The target is the hydrogenase maturation factor HypA from Prosthecochloris: MHELSIARSIIGAVHEEASRQGATSVLELELVVGPLSGVEIPSLEFGLQVLSRGSVLEHAALHITSPKAEGRCLDCATCFGLEFHYAECPSCGSFRTEVLSGRELKISSIVIE

The starting design was a 63-residue minibinder: PPYETEERRQLSEDVTLIIRRYPKLENGLLPIEVIIYERSTGRATVFLLYSSTEEQLEELRSQ

Modelled complex:
């Protein structure tokens, strides 16, 4: 259900962008979906497949890129891999950390004609 | 047009680079479209970007 709502929003945004560009069809769609986004990629792909029927995206090739989740310690500036939104710095033990990547949920590009 | 500015640059005989800046959003982000148009195929690739400063927009223009 969550991924289906996201899929519907993506199709709406692509339709709006294709209309803005005066496109007759969308050939490719690139999404960036990070491991910390809260989105299950297979579920999103299924939702897009179902909801794209009859839409501008019906025949578009879907590409999903998933960047690594990375954080940075605010106390010692060490960069490290994250499994969760909140992590202890492996270098100094600080919990003062920020997420650098991995939360992405966005449309990166479309190819149109 | 819905965009505020548009710049065009020929990268080759066949390929045009188009950069469009839209009105700044309420959250302060600047929507930018970078379009690579290929005349021989009639296809365009549209990159959807957001910038927090005019410096970032200027970097895109200098490409």
């Amino acid at each position: 259900m969550h991924e289906l709502s996201i899929a519907r929003s993506i199709i709406g945004a692509v339709h709006e962008e294709a209309s803005r560009q005066g496109a007759t069809s969308v050939l490719e769609l690139e999404l960036v979906v990070g491991p910390l986004s809260g989105v299950e990629i297979p579920s999103l792909e299924f939702g897009l497949q179902v909801l794209s029927r009859g839409s501008v995206l019906e025949h578009a090739a879907l590409h999903i890129t998933s960047p690594k989740a990375e954080g940075r310690c605010l106390d010692c500036a060490t960069c490290f891999g994250l499994e969760f939104h909140y992590a202890e710095c492996p270098s100094c033990g600080s919990f003062r950390t920020e997420v650098l990547s991995g939360r992405e949920l966005k449309i990166s590009s479309i190819v149109i004609e | 047009p819905p965009y505020e500015t548009e710049e065009r640059r020929q990268l080759s005989e066949d390929v045009t680079l188009i950069i469009r800046r839209y009105p700044k959003l309420e959250n302060g982000l600047l929507p930018i479209e970078v379009i690579i148009y290929e005349r021989s195929t009639g296809r365009a690739t549209v990159f959807l970007l957001y910038s927090s400063t005019e410096e970032q927009l200027e970097e895109l223009r200098s490409q």

The site was a β-strand of HypA and the helix beside it. The binder's fourth strand paired with that strand, with backbone hydrogen bonds running from its A44, V46 and L48 to the target's I112, I110 and S108. The binder's second and third strands faced the helix, which presented E17, R20 and Q21. Every structure and binding outcome here comes from computation rather than experiment.

The first step looked at P2→D. The predicted call was no real change in binding. Proline in this binder loop only grazed target R20, and aspartate did the same, forming no salt bridge despite its opposite charge. The starting sequence remained the working design.

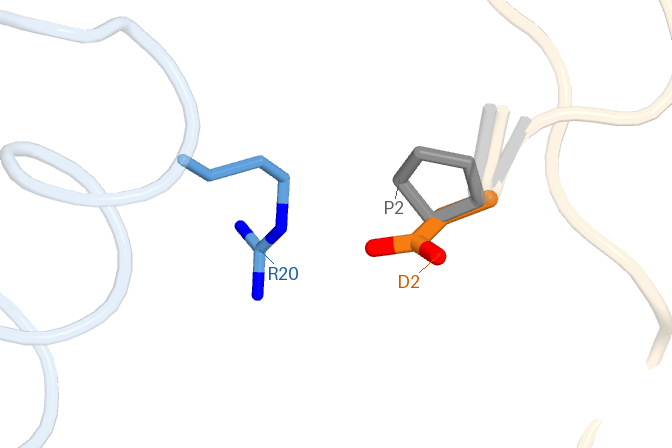
P2→D near target R20, with the old side chain in gray, the new one in orange and the target in blue. The close-ups each come from a single predicted structure, whose polar contacts are dashed; the text goes by what most predictions agree on, which may be fewer bonds.

Together, E33→L, V46→A and L48→E were predicted to be strongly unfavorable, and were dropped. The variant had no reliable placement on HypA. Binder E33 had made polar contacts with the target helix, V46 had nestled against Q21, I110 and I112, and L48 had rested on E17 and I107. Shrinking the valine or putting an acid beside target E17 could each hurt, but this step could not separate the causes.

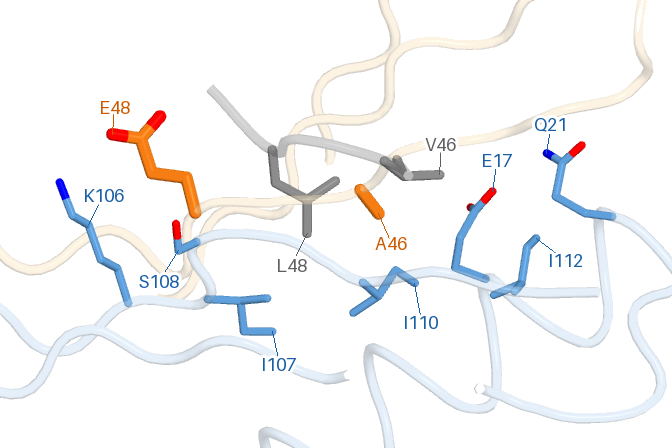
V46→A and L48→E, with target E17, Q21, I107, I110 and I112 among the residues drawn.

Predicted affinity after L25→E turned out about the same. Neither side chain in this binder loop kept in touch with HypA, which may be why the new charge mattered little. The leucine stayed.

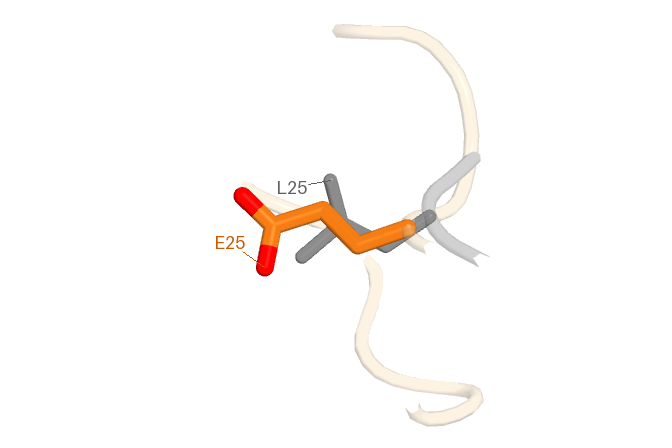
L25→E, with no target residue close enough to draw.

For complex formation, the binder mutation R20→M made little computed difference. The arginine, on the second strand, had hydrogen-bonded to target Q21, which methionine merely brushed. Binder Y22 also lost its contact with the target's R20. These interactions seemed dispensable, though the mutation was not kept.

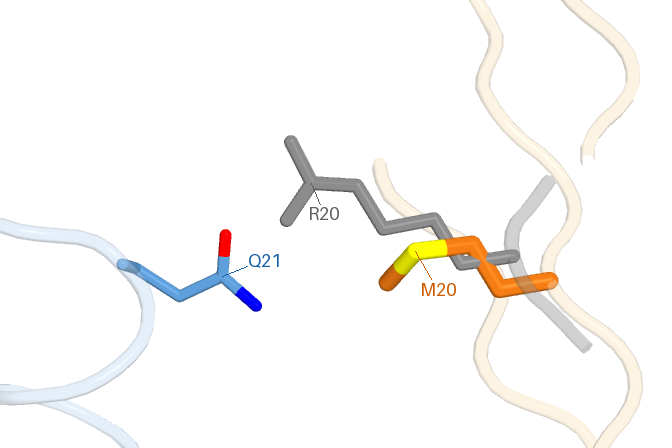
Binder R20→M beside target Q21.

V46→L made the binder far inferior to the working design in predicted binding, and was discarded. Valine had fitted between target Q21, I110 and I112, where helix meets strand. Leucine reaches farther and may have crowded that space, but no trustworthy complex emerged to show it.

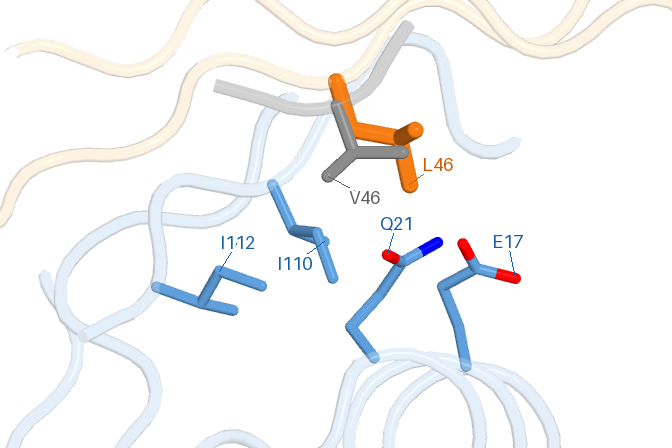
V46→L laid onto the earlier design's pose, among target E17, Q21, I110 and I112.

Next came E33→D, V46→L and F47→M, and the predicted call was much weaker binding. The set shortened the acid facing the target helix and replaced the ring lying on target S109, and the variant could not be placed with confidence. Since V46→L had done similar damage alone, it may have been enough here. None was kept.

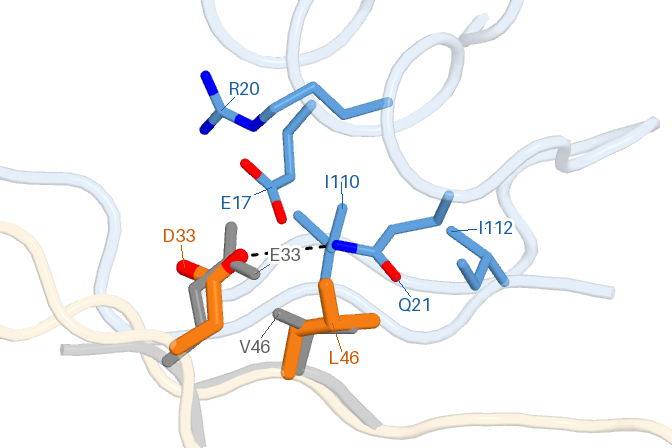
V46→L and E33→D near target E17, R20, Q21, I110 and I112.

E33→N was modelled as favorable. Glutamate on the binder's third strand had formed a salt bridge with target R20 and a hydrogen bond with Q21, but it also sat near the negative E17. Neutral asparagine kept the bond to Q21 and shed both charge interactions. Relief from the repulsion apparently outweighed the lost salt bridge, and N33 entered the working design.

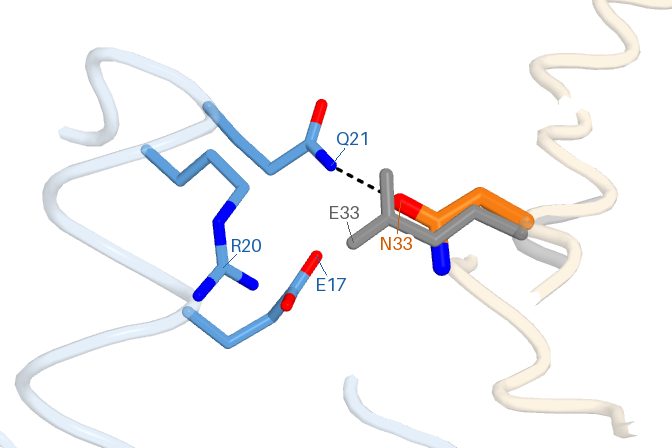
E33→N facing target E17, R20 and Q21.

Predicted affinity after F47→H, T53→E and R61→K came out higher, and all three were carried forward. Histidine lay against target S109 as phenylalanine had, while position 61, in the binder's helix, made no lasting contact either way. The clearest change was in a binder loop, where T53 had lacked a steady partner and E53 formed a salt bridge with target K106. That pairing was a plausible contributor, although this step did not isolate it.

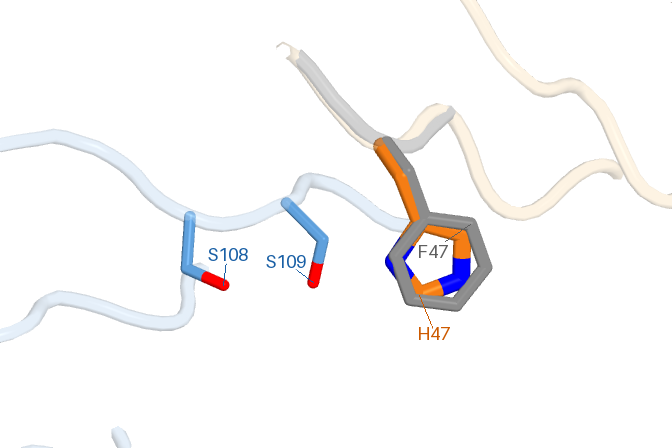
F47→H beside target S108 and S109.

Tried on this new working design, V46→L brought a large computed loss in complex formation. Leucine kept the valine's contacts and also reached target E17. Meanwhile binder L48 lost its hold on E17, and N33 lost its hydrogen bond to target Q21. The longer side chain seemed to gain its contact at its neighbors' expense, and valine stayed.

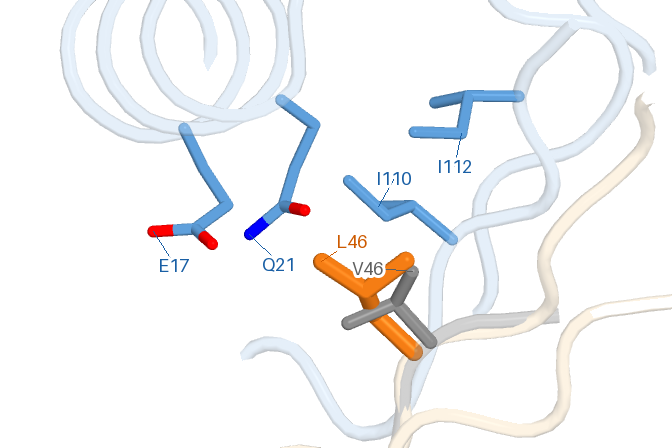
V46→L among target E17, Q21, I110 and I112.

With R20→I, A44→L and H47→N, the binder was expected to be far inferior to the working design. The original residues had touched target Q21, I112 and S109, respectively. With no dependable pose for the variant, the contacts could not say which replacement did the harm. All were set aside.

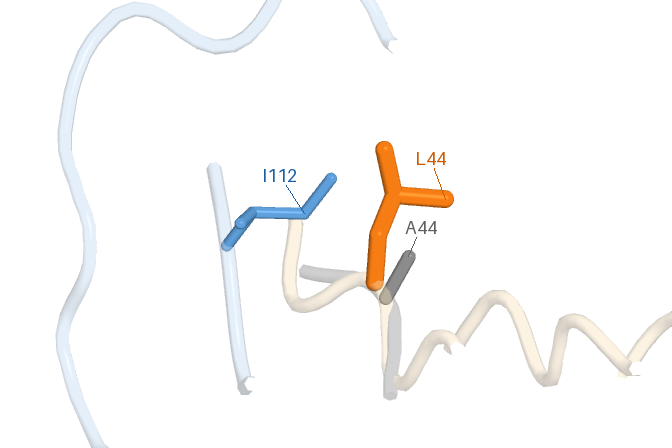
A44→L laid onto the earlier design's pose, next to target I112.

The following step looked at A44→M, and the prediction was reduced binding. Like alanine, methionine lay against target I112 and kept the backbone hydrogen bond to it. Elsewhere, binder N33 and V46 lost their contacts with target Q21, and L48 came away from E17. The extra bulk may have eased the binder off the helix, and the mutation was dropped.

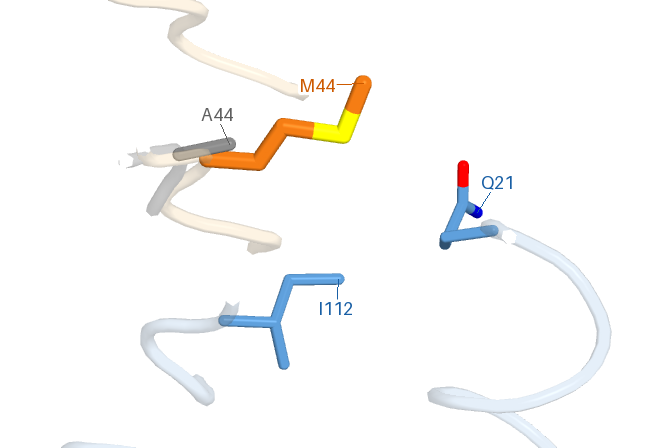
A44→M with target Q21 and I112.

A44→V was computed to be strongly unfavorable. Valine preserved the local contacts with target I112, but binder V46 no longer reached that residue. Binder N33 switched its hydrogen bond from target Q21 to E17, and R43 moved its salt bridge from target E113 to E28 while settling against V111. Even a small branched side chain appeared to shift the interface, so alanine remained.

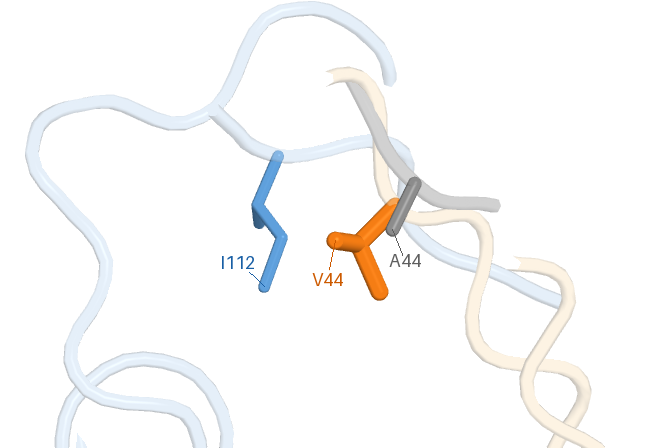
A44→V against target I112.

Modelled affinity following N33→E, R43→K and H47→P turned out far lower, and the set was rejected. No convincing bound arrangement was found. The mutations restored the acid near target E17, replaced the arginine that had engaged target L27 and E113, and put proline in the pairing strand. Proline lacks a backbone NH and tends to disrupt sheets, making it a reasonable suspect, though its share is unknown.

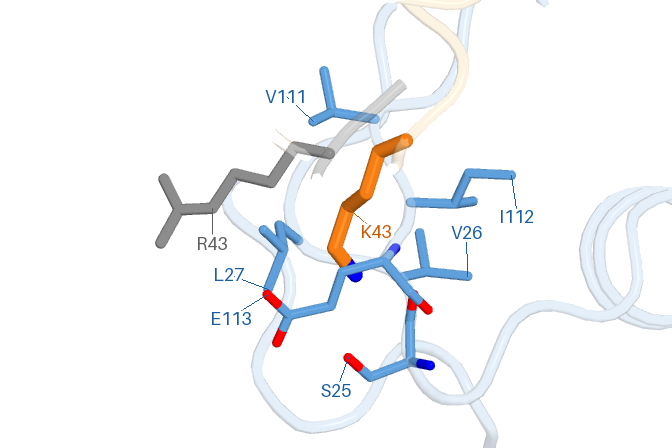
R43→K laid onto the earlier design's pose, with target residues including L27, V111 and E113.

The predicted consequence of E53→Y for complex formation was a loss. Glutamate's salt bridge to target K106 disappeared, and the uncharged tyrosine found no stable contact to replace it. The working design kept E53.

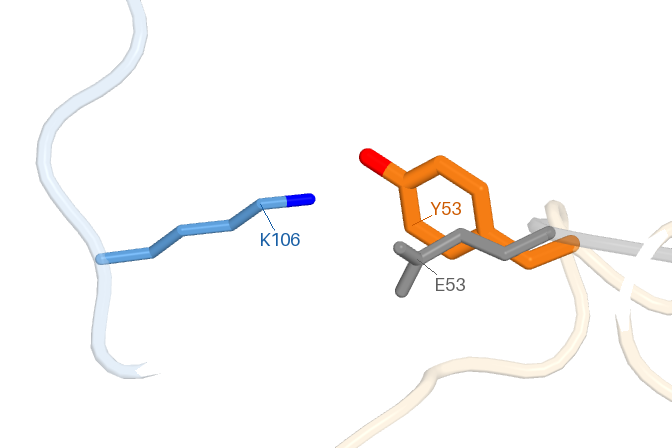
E53→Y near target K106.

In predicted binding, E53→W left the binder inferior to the working design, and it was not adopted. Tryptophan also gave up the bridge to target K106 without settling on HypA. The two aromatic substitutions suggested that charge was more useful in this loop than a large nonpolar surface.

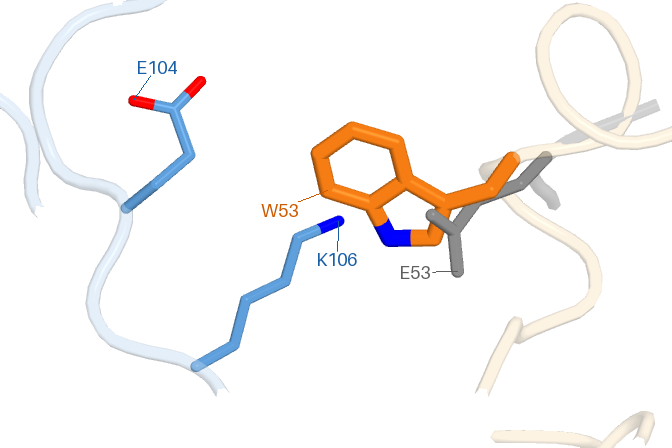
E53→W near target E104 and K106.

Then came V46→F, for which the predicted call was sharply reduced binding. The variant's position on HypA was uncertain, but a space beside target Q21, I110 and I112 that seemed tight for leucine would probably be tighter for a phenyl ring. Valine was retained.

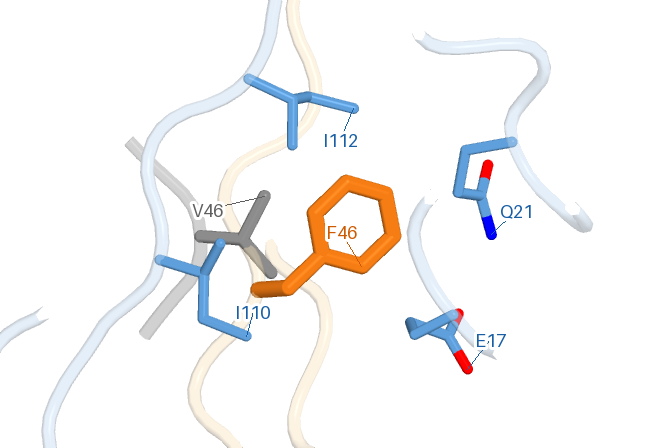
V46→F among target E17, Q21, I110 and I112.

The combination of N33→H, V46→F and H47→L was modelled as highly unfavorable and went no further. It changed binder residues that had bonded to target Q21 and rested on S109, and it yielded no reliable complex. Phenylalanine at 46 could account for the result by itself, so little could be learned about the other two.

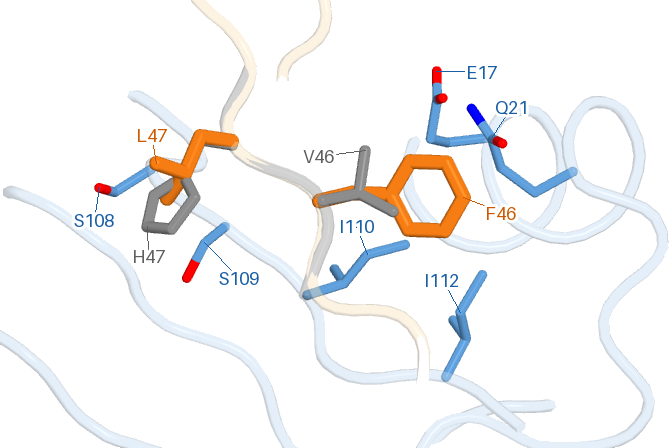
V46→F and H47→L laid onto the earlier design's pose, with target E17, Q21, S108, S109, I110 and I112.

Computed affinity after A44→L came out far lower. Leucine kept alanine's packing and backbone bond with target I112, but binder N33 again traded target Q21 for E17. Every larger residue tried alone at 44 had cost that bond to Q21, which suggested that bulk here disturbed the fit against the helix. Alanine stayed.

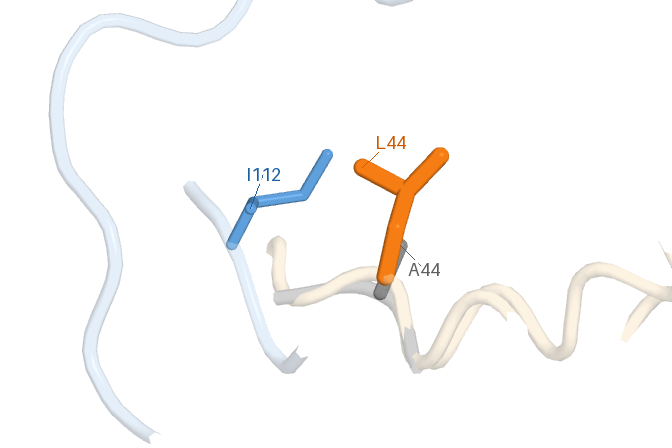
A44→L against target I112.

L57→V made the binder superior to the working design in predicted binding, and it was kept. Neither leucine nor valine at this position in the binder's helix made sustained contact with HypA, so the contacts do not explain the gain.

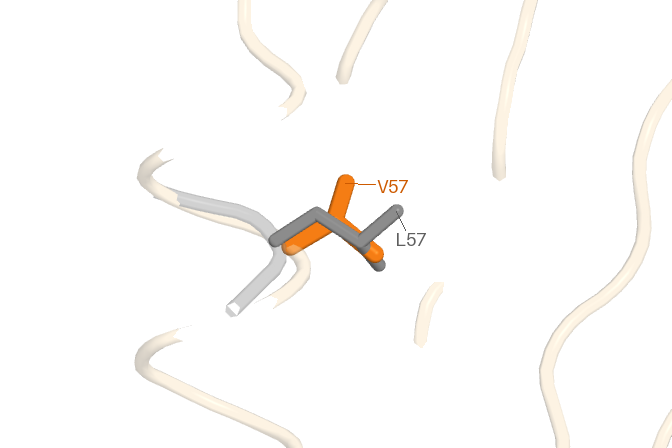
L57→V, with no target residue near enough to show.

The best design overall carried E33→N, F47→H, T53→E, L57→V and R61→K, and was predicted to bind far better than the start, with a confidently modelled interface. Its sequence was: PPYETEERRQLSEDVTLIIRRYPKLENGLLPINVIIYERSTGRATVHLLYSSEEEQVEELKSQ

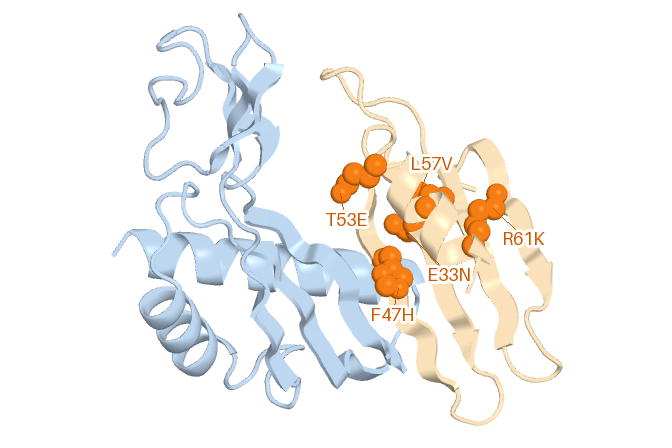
The final complex, with HypA in pale blue, the binder in pale orange and side chains that differ from the start as orange spheres.

Against HypA, the predictions favor a binder strand paired closely with the target's S108 to I112 stretch through the backbones of positions 44, 46 and 48. Fit seems to matter more than bulk, with a tiny alanine at 44 and a compact valine at 46. The best design also has L48 against target E17 and I107, T45 on V111, H47 on S109 and R43 paired with E113, although none of these was varied alone.

Around that strand, the predictions favor a neutral hydrogen-bonding residue at 33, such as asparagine, to meet target Q21, and a glutamate at 53 to meet target K106. They argue against larger side chains at 44 or 46, an acid at 33 beside target E17, aromatics at 53 and, more tentatively, an acid at 48 or a proline within the pairing strand.